Interviewer: The site on this Chitinophaga cold-shock protein mixes exposed, oily side chains with charged ones. A binder has to cover the former without stranding the latter away from water or a partner. Ours is an antibody Fv, numbered sequentially along each chain.

The target: MRHAAPVSERYNGTIKWFNIIKGYGFITRDVDGLDLFVHFSDFDGLAGLFTHEGQRVSFEAEMGPKGLQARNVRRL

The starting design: VH: EVQLVESGPALVKPTQTLTLTCSFSGFSVSDKRAMISWIRQPPGKALEWLALISLDDTETYITYSSSLKTRLTISKDTSKSQVVLTMTNMDPVDTATYYCARSIIKDKPSNFHFDLWGRGTLVTVSS VL: QPVLTQPPSASGTPGQRVTISCSGSSSNFEDAKVSWYQQVPGTAPKLLIYGNNKRPSGVPDRFSGSKSATSASLAISGLQSEDEADYYCAALDVSVGLQLVFGGGTKLTVL

The predicted pose of the binder on its target:
């Protein structure tokens, strides 16, 4: 039996800020108002290059080295 | 192999709209981080970036030079491997060699660079 | 106020080491990555350095790059006559939205 990848719950949120030059920022999650760390590499394709404060996004959440992180981030 | 070729008119009259086509080959449009930029260079002057467009066909991203954005439109037809730039209200000061270039990002967004350039096409705007 | 400032010219003799500077005026420049382009007269620009100090395949190791918080530098060691060209730095700038910015260019003369 092959191990199936877990299906991660997706959340909606809003880019709180994102520093394009440094390549990271934070997302405020709708369901609980928590801020999640997001790195450029966690955006699909080029979305992180063209993301700004206030951009609506969907994402998965997981525990990372700096606490809760967003993964597989896509613009809405 | 991997190539970019600019095409368009060599001469335009003032107030006319310039249309330039960048034909690309030898690389995949499925690269989610591939982009085409237009850059111009007036004779004897510096390079000036004009616009960019992403090549991935699931989502299109476009950015224009802030000083020229009202005159520029960039589009793509990935089925033809083409990117098109239009620039309205041409003026003699817009005389330049126009280049298309592939833009890529490596490990960080700020590591944005132009790794492949077309040969350029000279556009002269008559006085 | 150019975002990236280069000296308009530089010169050297064959075999020497020459450096070309690129000064950033934006606070974003400290963390920015700089790329460098060589343009031989009458030809298209060609990528020499990306990511401040990385060489693409086919660029000789006598070309090198470095960066501080406010300035980037292109160094050419063992200068050769074919190095006579214009050199441009480039970087992202986000002060007025996402922009790609070139320096004004440096004309290198090999004496």
């Amino acid at each position: 039996m092959r191990h199936a990848a877990p299906v991660s719950e997706r959340y909606n949120g809003t880019i709180k800020w994102f520093n394009i030059i440094k390549g990271y920022g934070f997302i405020t999650r709708d369901v609980d108002g928590l801020d999640l760390f997001v790195h450029f590499s966690d955006f699909d394709g080029l979305a992180g290059l063209f993301t700004h404060e206030g951009q609506r996004v969907s994402f998965e959440a997981e525990m990372g080295p700096k606490g809760l992180q967003a993964r597989n981030v896509r613009r809405l | 192999e991997v190539q970019l070729v600019e095409s368009g008119p060599a001469l335009v009259k003032p107030t006319q709209t310039l249309t330039l086509t960048c034909s690309f080959s030898g690389f995949s449009v499925s690269d989610k981080r591939a982009m085409i930029s237009w850059i111009r260079q007036p004779p004897g002057k510096a390079l000036e970036w004009l616009a960019l467009i992403s090549l991935d066909d699931t989502e299109t991203y476009i950015t224009y030079s802030s000083s020229l954005k009202t005159r520029l439109t960039i589009s793509k037809d990935t089925s033809k491997s083409q990117v098109v730039l239009t620039m309205t209200n041409m003026d003699p000061v817009d005389t330049a060699t126009y280049y298309c270039a592939r833009s890529i990002i490596k490990d960080k967004p700020s590591n944005f660079h132009f790794d492949l350039w077309g040969r350029g096409t000279l556009v002269t705007v008559s006085s | 106020q150019p975002v990236l400032t280069q000296p308009p010219s530089a010169s050297g003799t064959p075999g020497q080491r020459v450096t070309i500077s690129c000064s950033g005026s934006s606070s974003n420049f400290e963390d920015a990555k700089v790329s460098w382009y060589q343009q031989v007269p009458g030809t298209a620009p060609k990528l020499l350095i990306y990511g401040n100090n990385k060489r693409p395949s086919g660029v000789p190791d006598r070309f090198s790059g470095s960066k501080s918080a406010t300035s980037a530098s292109l160094a050419i060691s063992g200068l050769q006559s074919e190095d006579e060209a214009d050199y441009y730095c480039a970087a992202l700038d986000v002060s007025v939205g996402l922009q790609l910015v070139f320096g004004g260019g440096t004309k290198l003369t090999v004496l």

How should I read your answers?

Designer: All structures and outcomes here are model predictions, untested by experiment. Binder residues carry VH or VL, and all others belong to the target. Each trial mutates the template, meaning the best design so far.

Interviewer: Does the first trial, VH K32->Y, VH M35->A and VL D31->G, make the binder less effective?

Designer: Yes, less effective, by prediction. VH K32 and VL D31 give up salt bridges to D44 and K22, and VH A35 hardly reaches the L46 and L49 patch that methionine covers. The tyrosine lies against G45 and adds a backbone hydrogen bond to L46, apparently too little compensation. We keep the starting design.

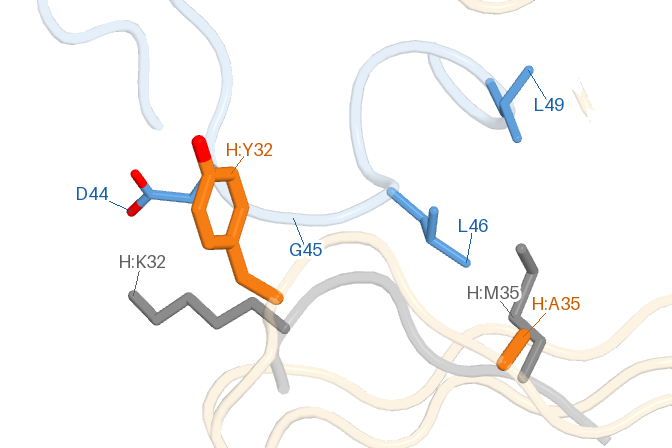
VH K32->Y and VH M35->A near target D44, G45, L46 and L49, with old side chains gray, new ones orange and target residues blue. Only one of the repeated predictions is pictured each time, with dashes for its possible hydrogen bonds; the discussion ignores those that don't recur across predictions.

Interviewer: Do VH I105->L and VH K108->S, both in CDR-H3, strengthen binding?

Designer: Yes, predicted binding strengthens. Leucine keeps isoleucine's contacts with F40 and L49 and adds L46, perhaps because branching farther from the backbone suits this oily patch. The serine replaces a lysine that grazes the like-charged K22, and VL L92 now meets I21. Either mutation could be responsible, and both enter the template.

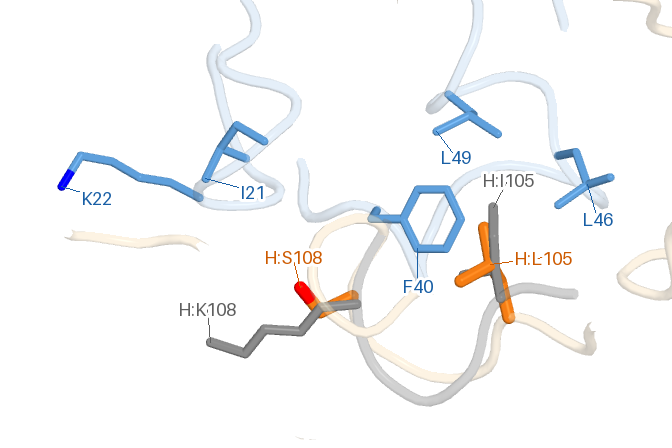
VH I105->L and VH K108->S with target I21, K22, F40, L46 and L49.

Interviewer: Sort VH K106->P with VH D107->E into a bin: stronger, weaker or no change.

Designer: No change is predicted. Both positions only skim F40, before and after, which may explain their tolerance. VH M35 gains F50 while VH K32 and VH R33 lose some contacts. The template stays.

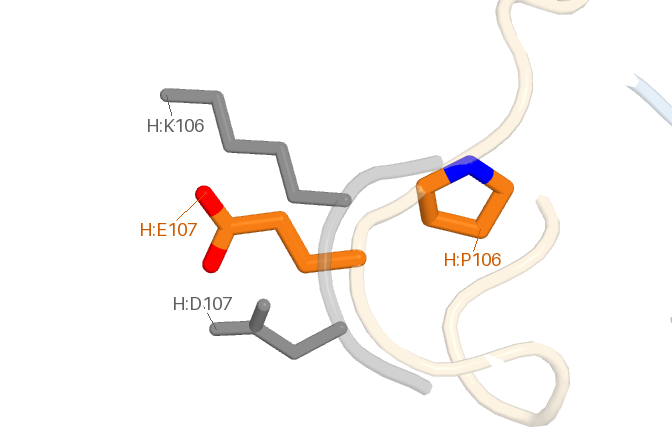
VH K106->P and VH D107->E, with no target residue close enough to draw.

Interviewer: Is VH Y61->S with VL L98->Y an upgrade or a downgrade?

Designer: A predicted downgrade, so neither is kept. In CDR-H2, the VH Y61 ring covers L46, A47 and F50, whereas serine retains only F50. In CDR-L3, the new tyrosine holds L49 and F50 and adds I20. Serine may give up surface without offering anything in return, though the two effects can't be separated.

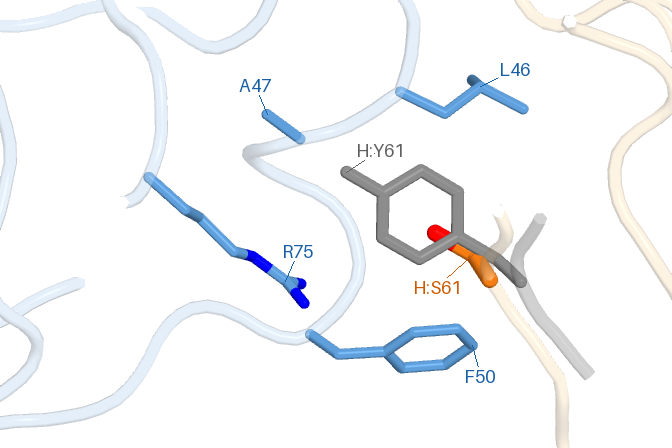
VH Y61->S with target L46, A47, F50 and R75.

Interviewer: Evaluate the effect of VH R33->K and VH P109->V on affinity.

Designer: Computed affinity decreases. From CDR-H1, VH R33 hydrogen-bonds to the backbone of F40, F43 and G45. Lysine keeps the charge but loses those bonds, probably because it lacks arginine's broad, flat array of donors. Valine, meanwhile, trades the proline's contact with G23 for I21. We retain the template.

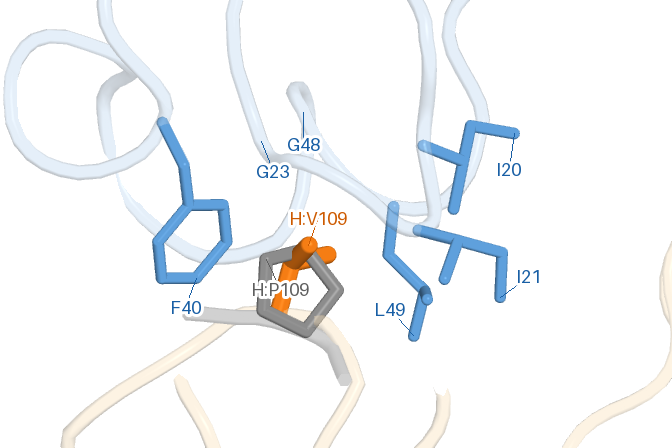
VH P109->V with target I20, I21, G23, F40, G48 and L49.

Interviewer: Where does VH S110->K with VL A32->L stand relative to the template?

Designer: Behind it in predicted binding, so we drop both. Each new side chain rests against I21, but the serine's hydrogen bond to that residue's backbone disappears. VH P109 also leaves G23, and VL D31 stops packing against K22. The added bulk may crowd this target loop.

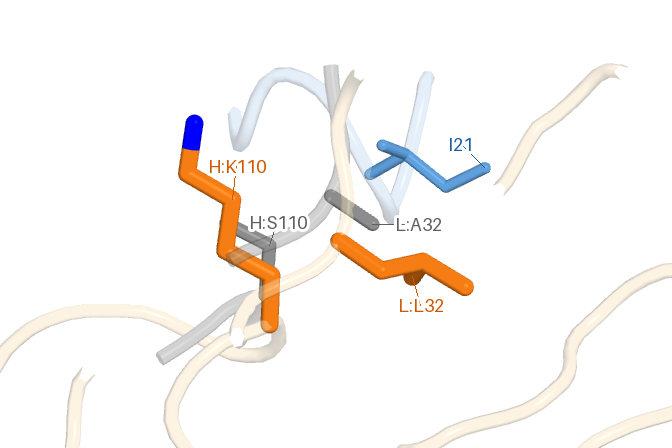
VH S110->K and VL A32->L beside target I21.

Interviewer: Do VH R33->T, VH P109->W and VL L98->V make the binder less effective?

Designer: Yes, far less effective in the model. Threonine touches only L46 and makes none of arginine's backbone bonds. Tryptophan keeps just F40, losing I20, G23 and L49, which suggests it can't fit where proline sits. Valine retains L49 but not F50. None is adopted.

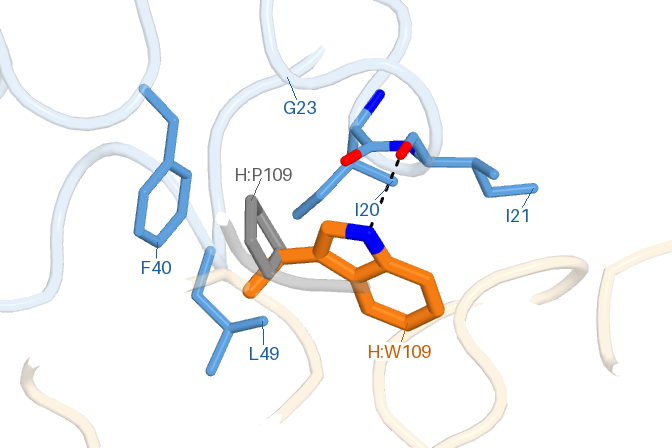
VH P109->W with target I20, I21, G23, F40 and L49.

Interviewer: Do VH M35->L, VH Y61->D and VL L98->V strengthen binding?

Designer: Yes, binding is predicted to strengthen, and all three join the template. Aspartate gives up L46 and A47 but stays against F50 and forms a salt bridge with R75, a pairing the earlier serine can't offer. VH L35 keeps only L46, and VL V98 only L49. With packing reduced, the charge pair is a plausible source of the gain, although it isn't isolated.

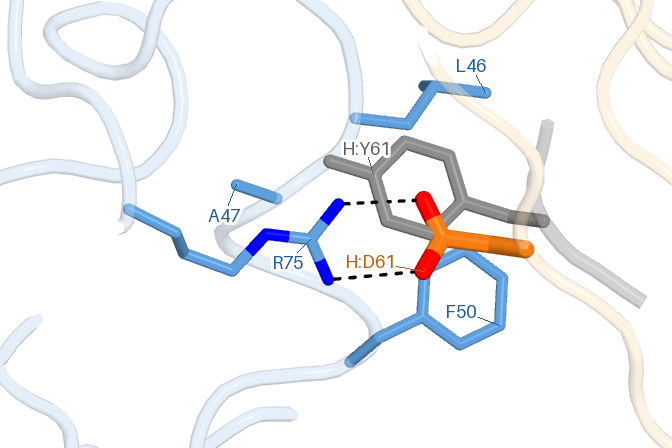
VH Y61->D with target L46, A47, F50 and R75.

Interviewer: Which bin takes VH D61->P with VH S110->E: stronger, weaker or no change?

Designer: Weaker, by prediction. Proline lies against L46 and F50 but can't pair with R75. The glutamate stays on I21, with a hydrogen bond between their backbones. Elsewhere, VH D56 comes close to the like-charged D44, and VH F112 leaves L49. The lost salt bridge is one likely cost, and the template stands.

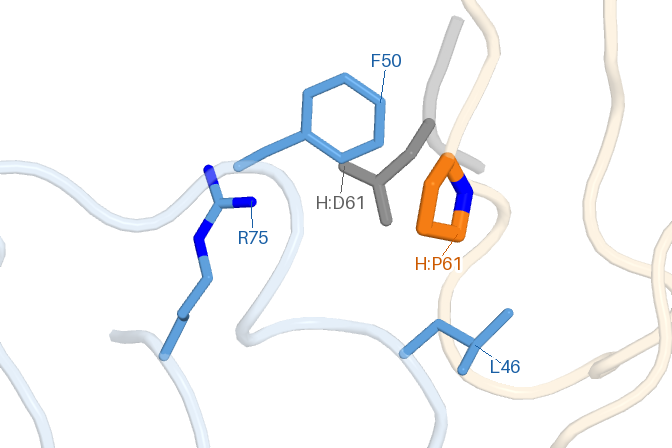
VH D61->P with target L46, F50 and R75.

Interviewer: Is VH A34->M with VL V98->L an upgrade or a downgrade?

Designer: Neither; the model sees a sideways move. Methionine only brushes L46, as alanine does. Leucine regains F50 alongside L49 with no evident benefit, so that extra reach seems dispensable. We carry neither forward.

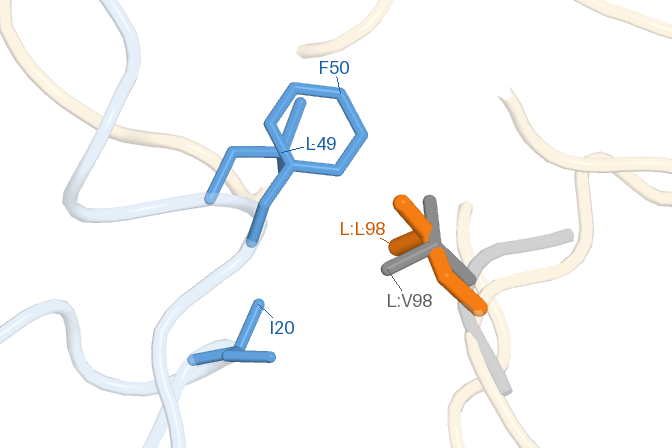
VL V98->L with target I20, L49 and F50.

Interviewer: What do VH A34->G and VL K33->G do to affinity?

Designer: Predicted affinity increases, and this becomes the template. The contacts don't explain it. VH position 34 still just grazes L46, and VL position 33 has no lasting target contact either way. VH P109 even loses I20, and VH S110 lets go of I21. Glycine might let the loops settle differently, but that is conjecture.

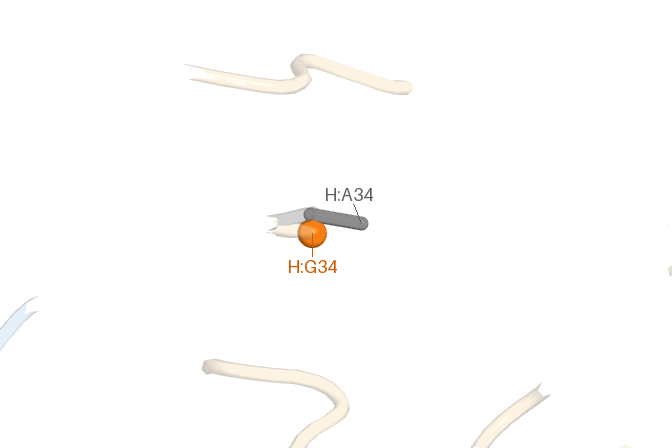
VH A34->G, with no target residue near enough to show.

Interviewer: Where does VH P109->I with VL D93->N stand against the template?

Designer: Behind it in modelled binding, so both are discarded. Isoleucine keeps F40 and reaches I20 and L49, but loses G23. VL position 93 makes no consistent target contact in either form. Proline's compact ring and constrained backbone may matter more than extra oily surface, although the VL mutation could act indirectly.

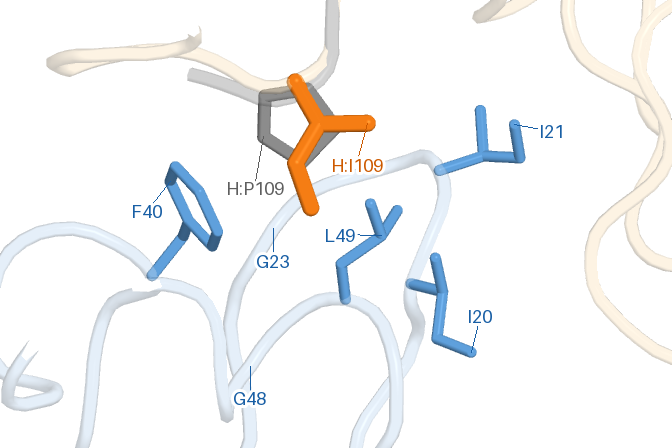
VH P109->I with target I20, I21, G23, F40, G48 and L49.

Interviewer: Do VH D107->R and VH F112->D make the binder less effective?

Designer: Yes, much less effective in the prediction, and the pose shifts. Aspartate abandons the phenylalanine's hydrophobic contact with L49. Arginine, replacing a peripheral residue, reaches G23, F40 and the backbone of I20, but VH R33 loses its bonds to S41 and F43. The new contacts seem a poor trade, and we keep the template.

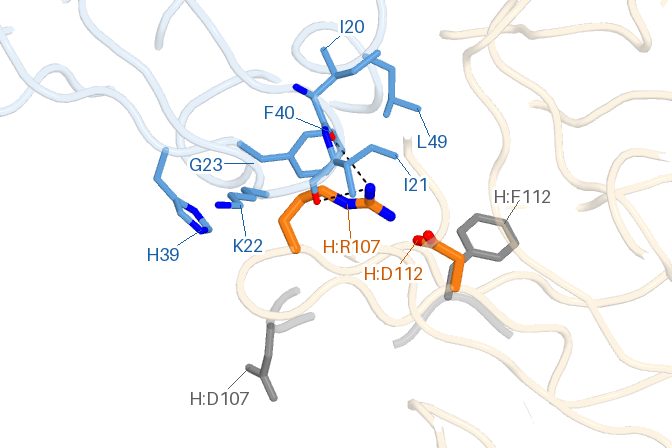
VH D107->R and VH F112->D, with the old binder overlaid on the new pose, near target I20, I21, K22, G23, H39, F40 and L49.

Interviewer: Do VH F112->R and VL L92->K strengthen binding?

Designer: No, predicted binding is far weaker, and neither is kept. The model can't place this variant reliably, so there are no new contacts to interpret. In the template, VH F112 rests on L49 and VL L92 lies at the fringe of I21 and L49. Charges are presumably costly in such oily surroundings.

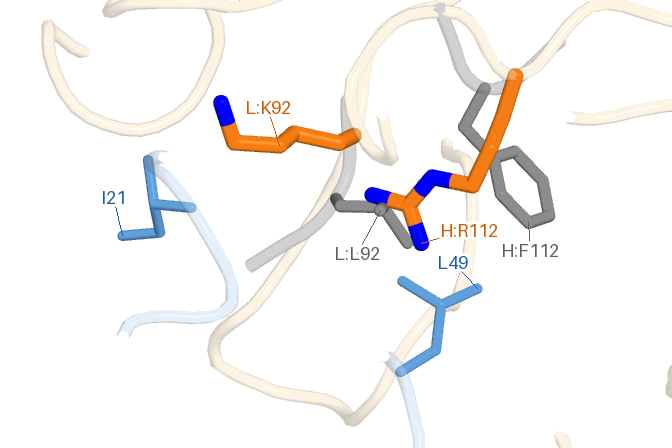
VL L92->K and VH F112->R with target I21 and L49.

Interviewer: Sort VH D107->N, VH P109->R and VL V98->I: stronger, weaker or no change?

Designer: Much weaker, as computed. Arginine contacts I21, K22 and G23 and bonds to the K22 backbone, but loses proline's hold on F40. Asparagine stays peripheral, while isoleucine adds L49 and F50 to valine's current contact with I20. Replacing the proline is again a suspect, though never tested alone. The template is unchanged.

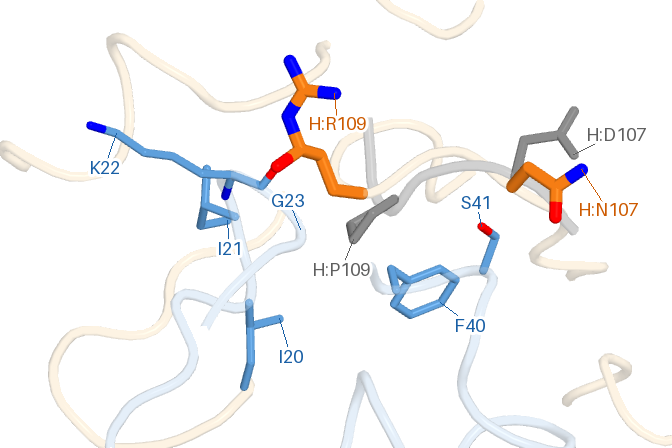
VH P109->R and VH D107->N with target I20, I21, K22, G23, F40 and S41.

Interviewer: Is VH K32->A with VH G34->Y an upgrade or a downgrade?

Designer: A downgrade in predicted binding, so we leave both out. Alanine loses the lysine's packing and salt bridge with D44. Tyrosine, for all its size, only skims L46, and VH R33 loses its bond to S41. As in the first trial, removing D44's partner probably contributes.

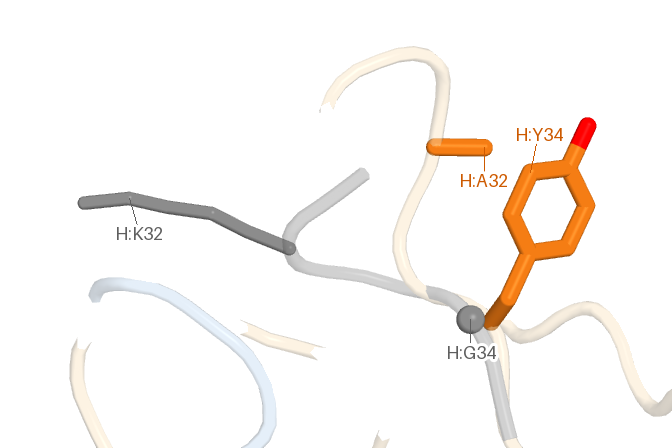
VH K32->A and VH G34->Y, with the old binder overlaid on the new pose and no target residue close enough to draw.

Interviewer: Evaluate the effect of VH D61->N and VL L92->D on affinity.

Designer: Expected affinity falls sharply. Asparagine stays on F50, but a neutral hydrogen bond replaces the salt bridge to R75. The new aspartate presses a charge against the oily I21, and VH R33 loses its bonds to S41 and F43. Both mutations could hurt, and neither is adopted.

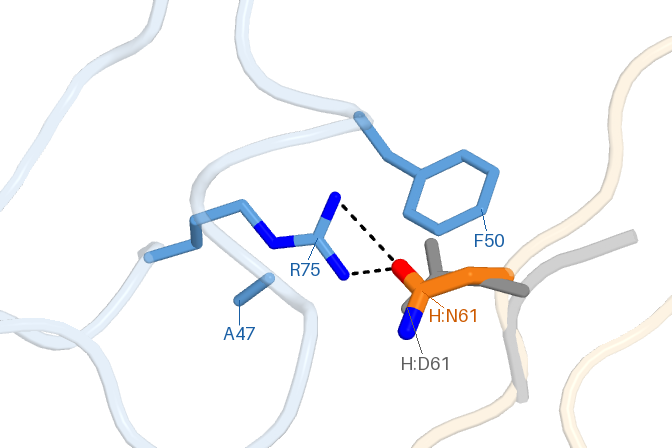
VH D61->N with target A47, F50 and R75.

Interviewer: Where does VH L52->R with VL V94->L stand relative to the template?

Designer: Far behind in predicted binding. In CDR-H2, VH L52 sits against F50, whereas arginine leaves that ring and merely grazes L49. In CDR-L3, valine covers I20 and I21, but leucine keeps only I21. Losing hydrophobic fit on both sides is the likely explanation. The template remains.

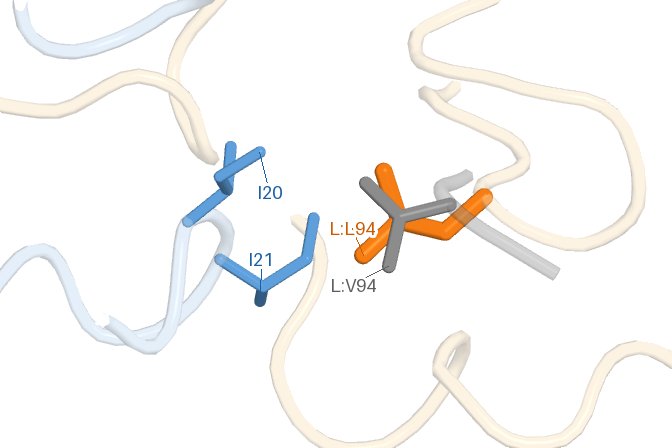
VL V94->L with target I20 and I21.

Interviewer: Which design comes out best overall?

Designer: The one carrying VH A34->G, VH M35->L, VH Y61->D, VH I105->L, VH K108->S, VL K33->G and VL L98->V. Its predicted binding is far better than the starting design's, and its interface is modelled with confidence.

Its sequence: VH: EVQLVESGPALVKPTQTLTLTCSFSGFSVSDKRGLISWIRQPPGKALEWLALISLDDTETDITYSSSLKTRLTISKDTSKSQVVLTMTNMDPVDTATYYCARSILKDSPSNFHFDLWGRGTLVTVSS VL: QPVLTQPPSASGTPGQRVTISCSGSSSNFEDAGVSWYQQVPGTAPKLLIYGNNKRPSGVPDRFSGSKSATSASLAISGLQSEDEADYYCAALDVSVGVQLVFGGGTKLTVL

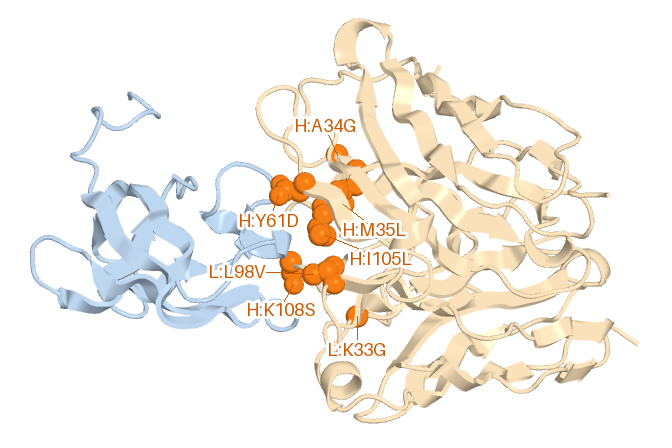
The final complex, with the target pale blue, the binder pale orange and side chains that differ from the start as orange spheres.

Interviewer: So what does this target want from a binder?

Designer: The predictions favor a well-fitted hydrophobic center with polar partners around it, though grouped mutations make each assignment an inference. VH L35 covers L46, VH L52 covers F50, VH L105 meets F40, and VH F112 rests on L49. A compact proline at VH 109 fits against G23 and F40, while VL V94 and VL V98 cover the loop bearing I20 and I21.

Around that center, they favor lysine at VH 32 for D44, arginine at VH 33 for the backbone of S41, F43 and G45, and aspartate at VH 61, which joins VH E59 in pairing with R75.

They disfavor removing those polar partners, replacing the proline, or putting charges at VH 52, VH 112 or VL 92. Extra contact alone is no reason to expect tighter binding.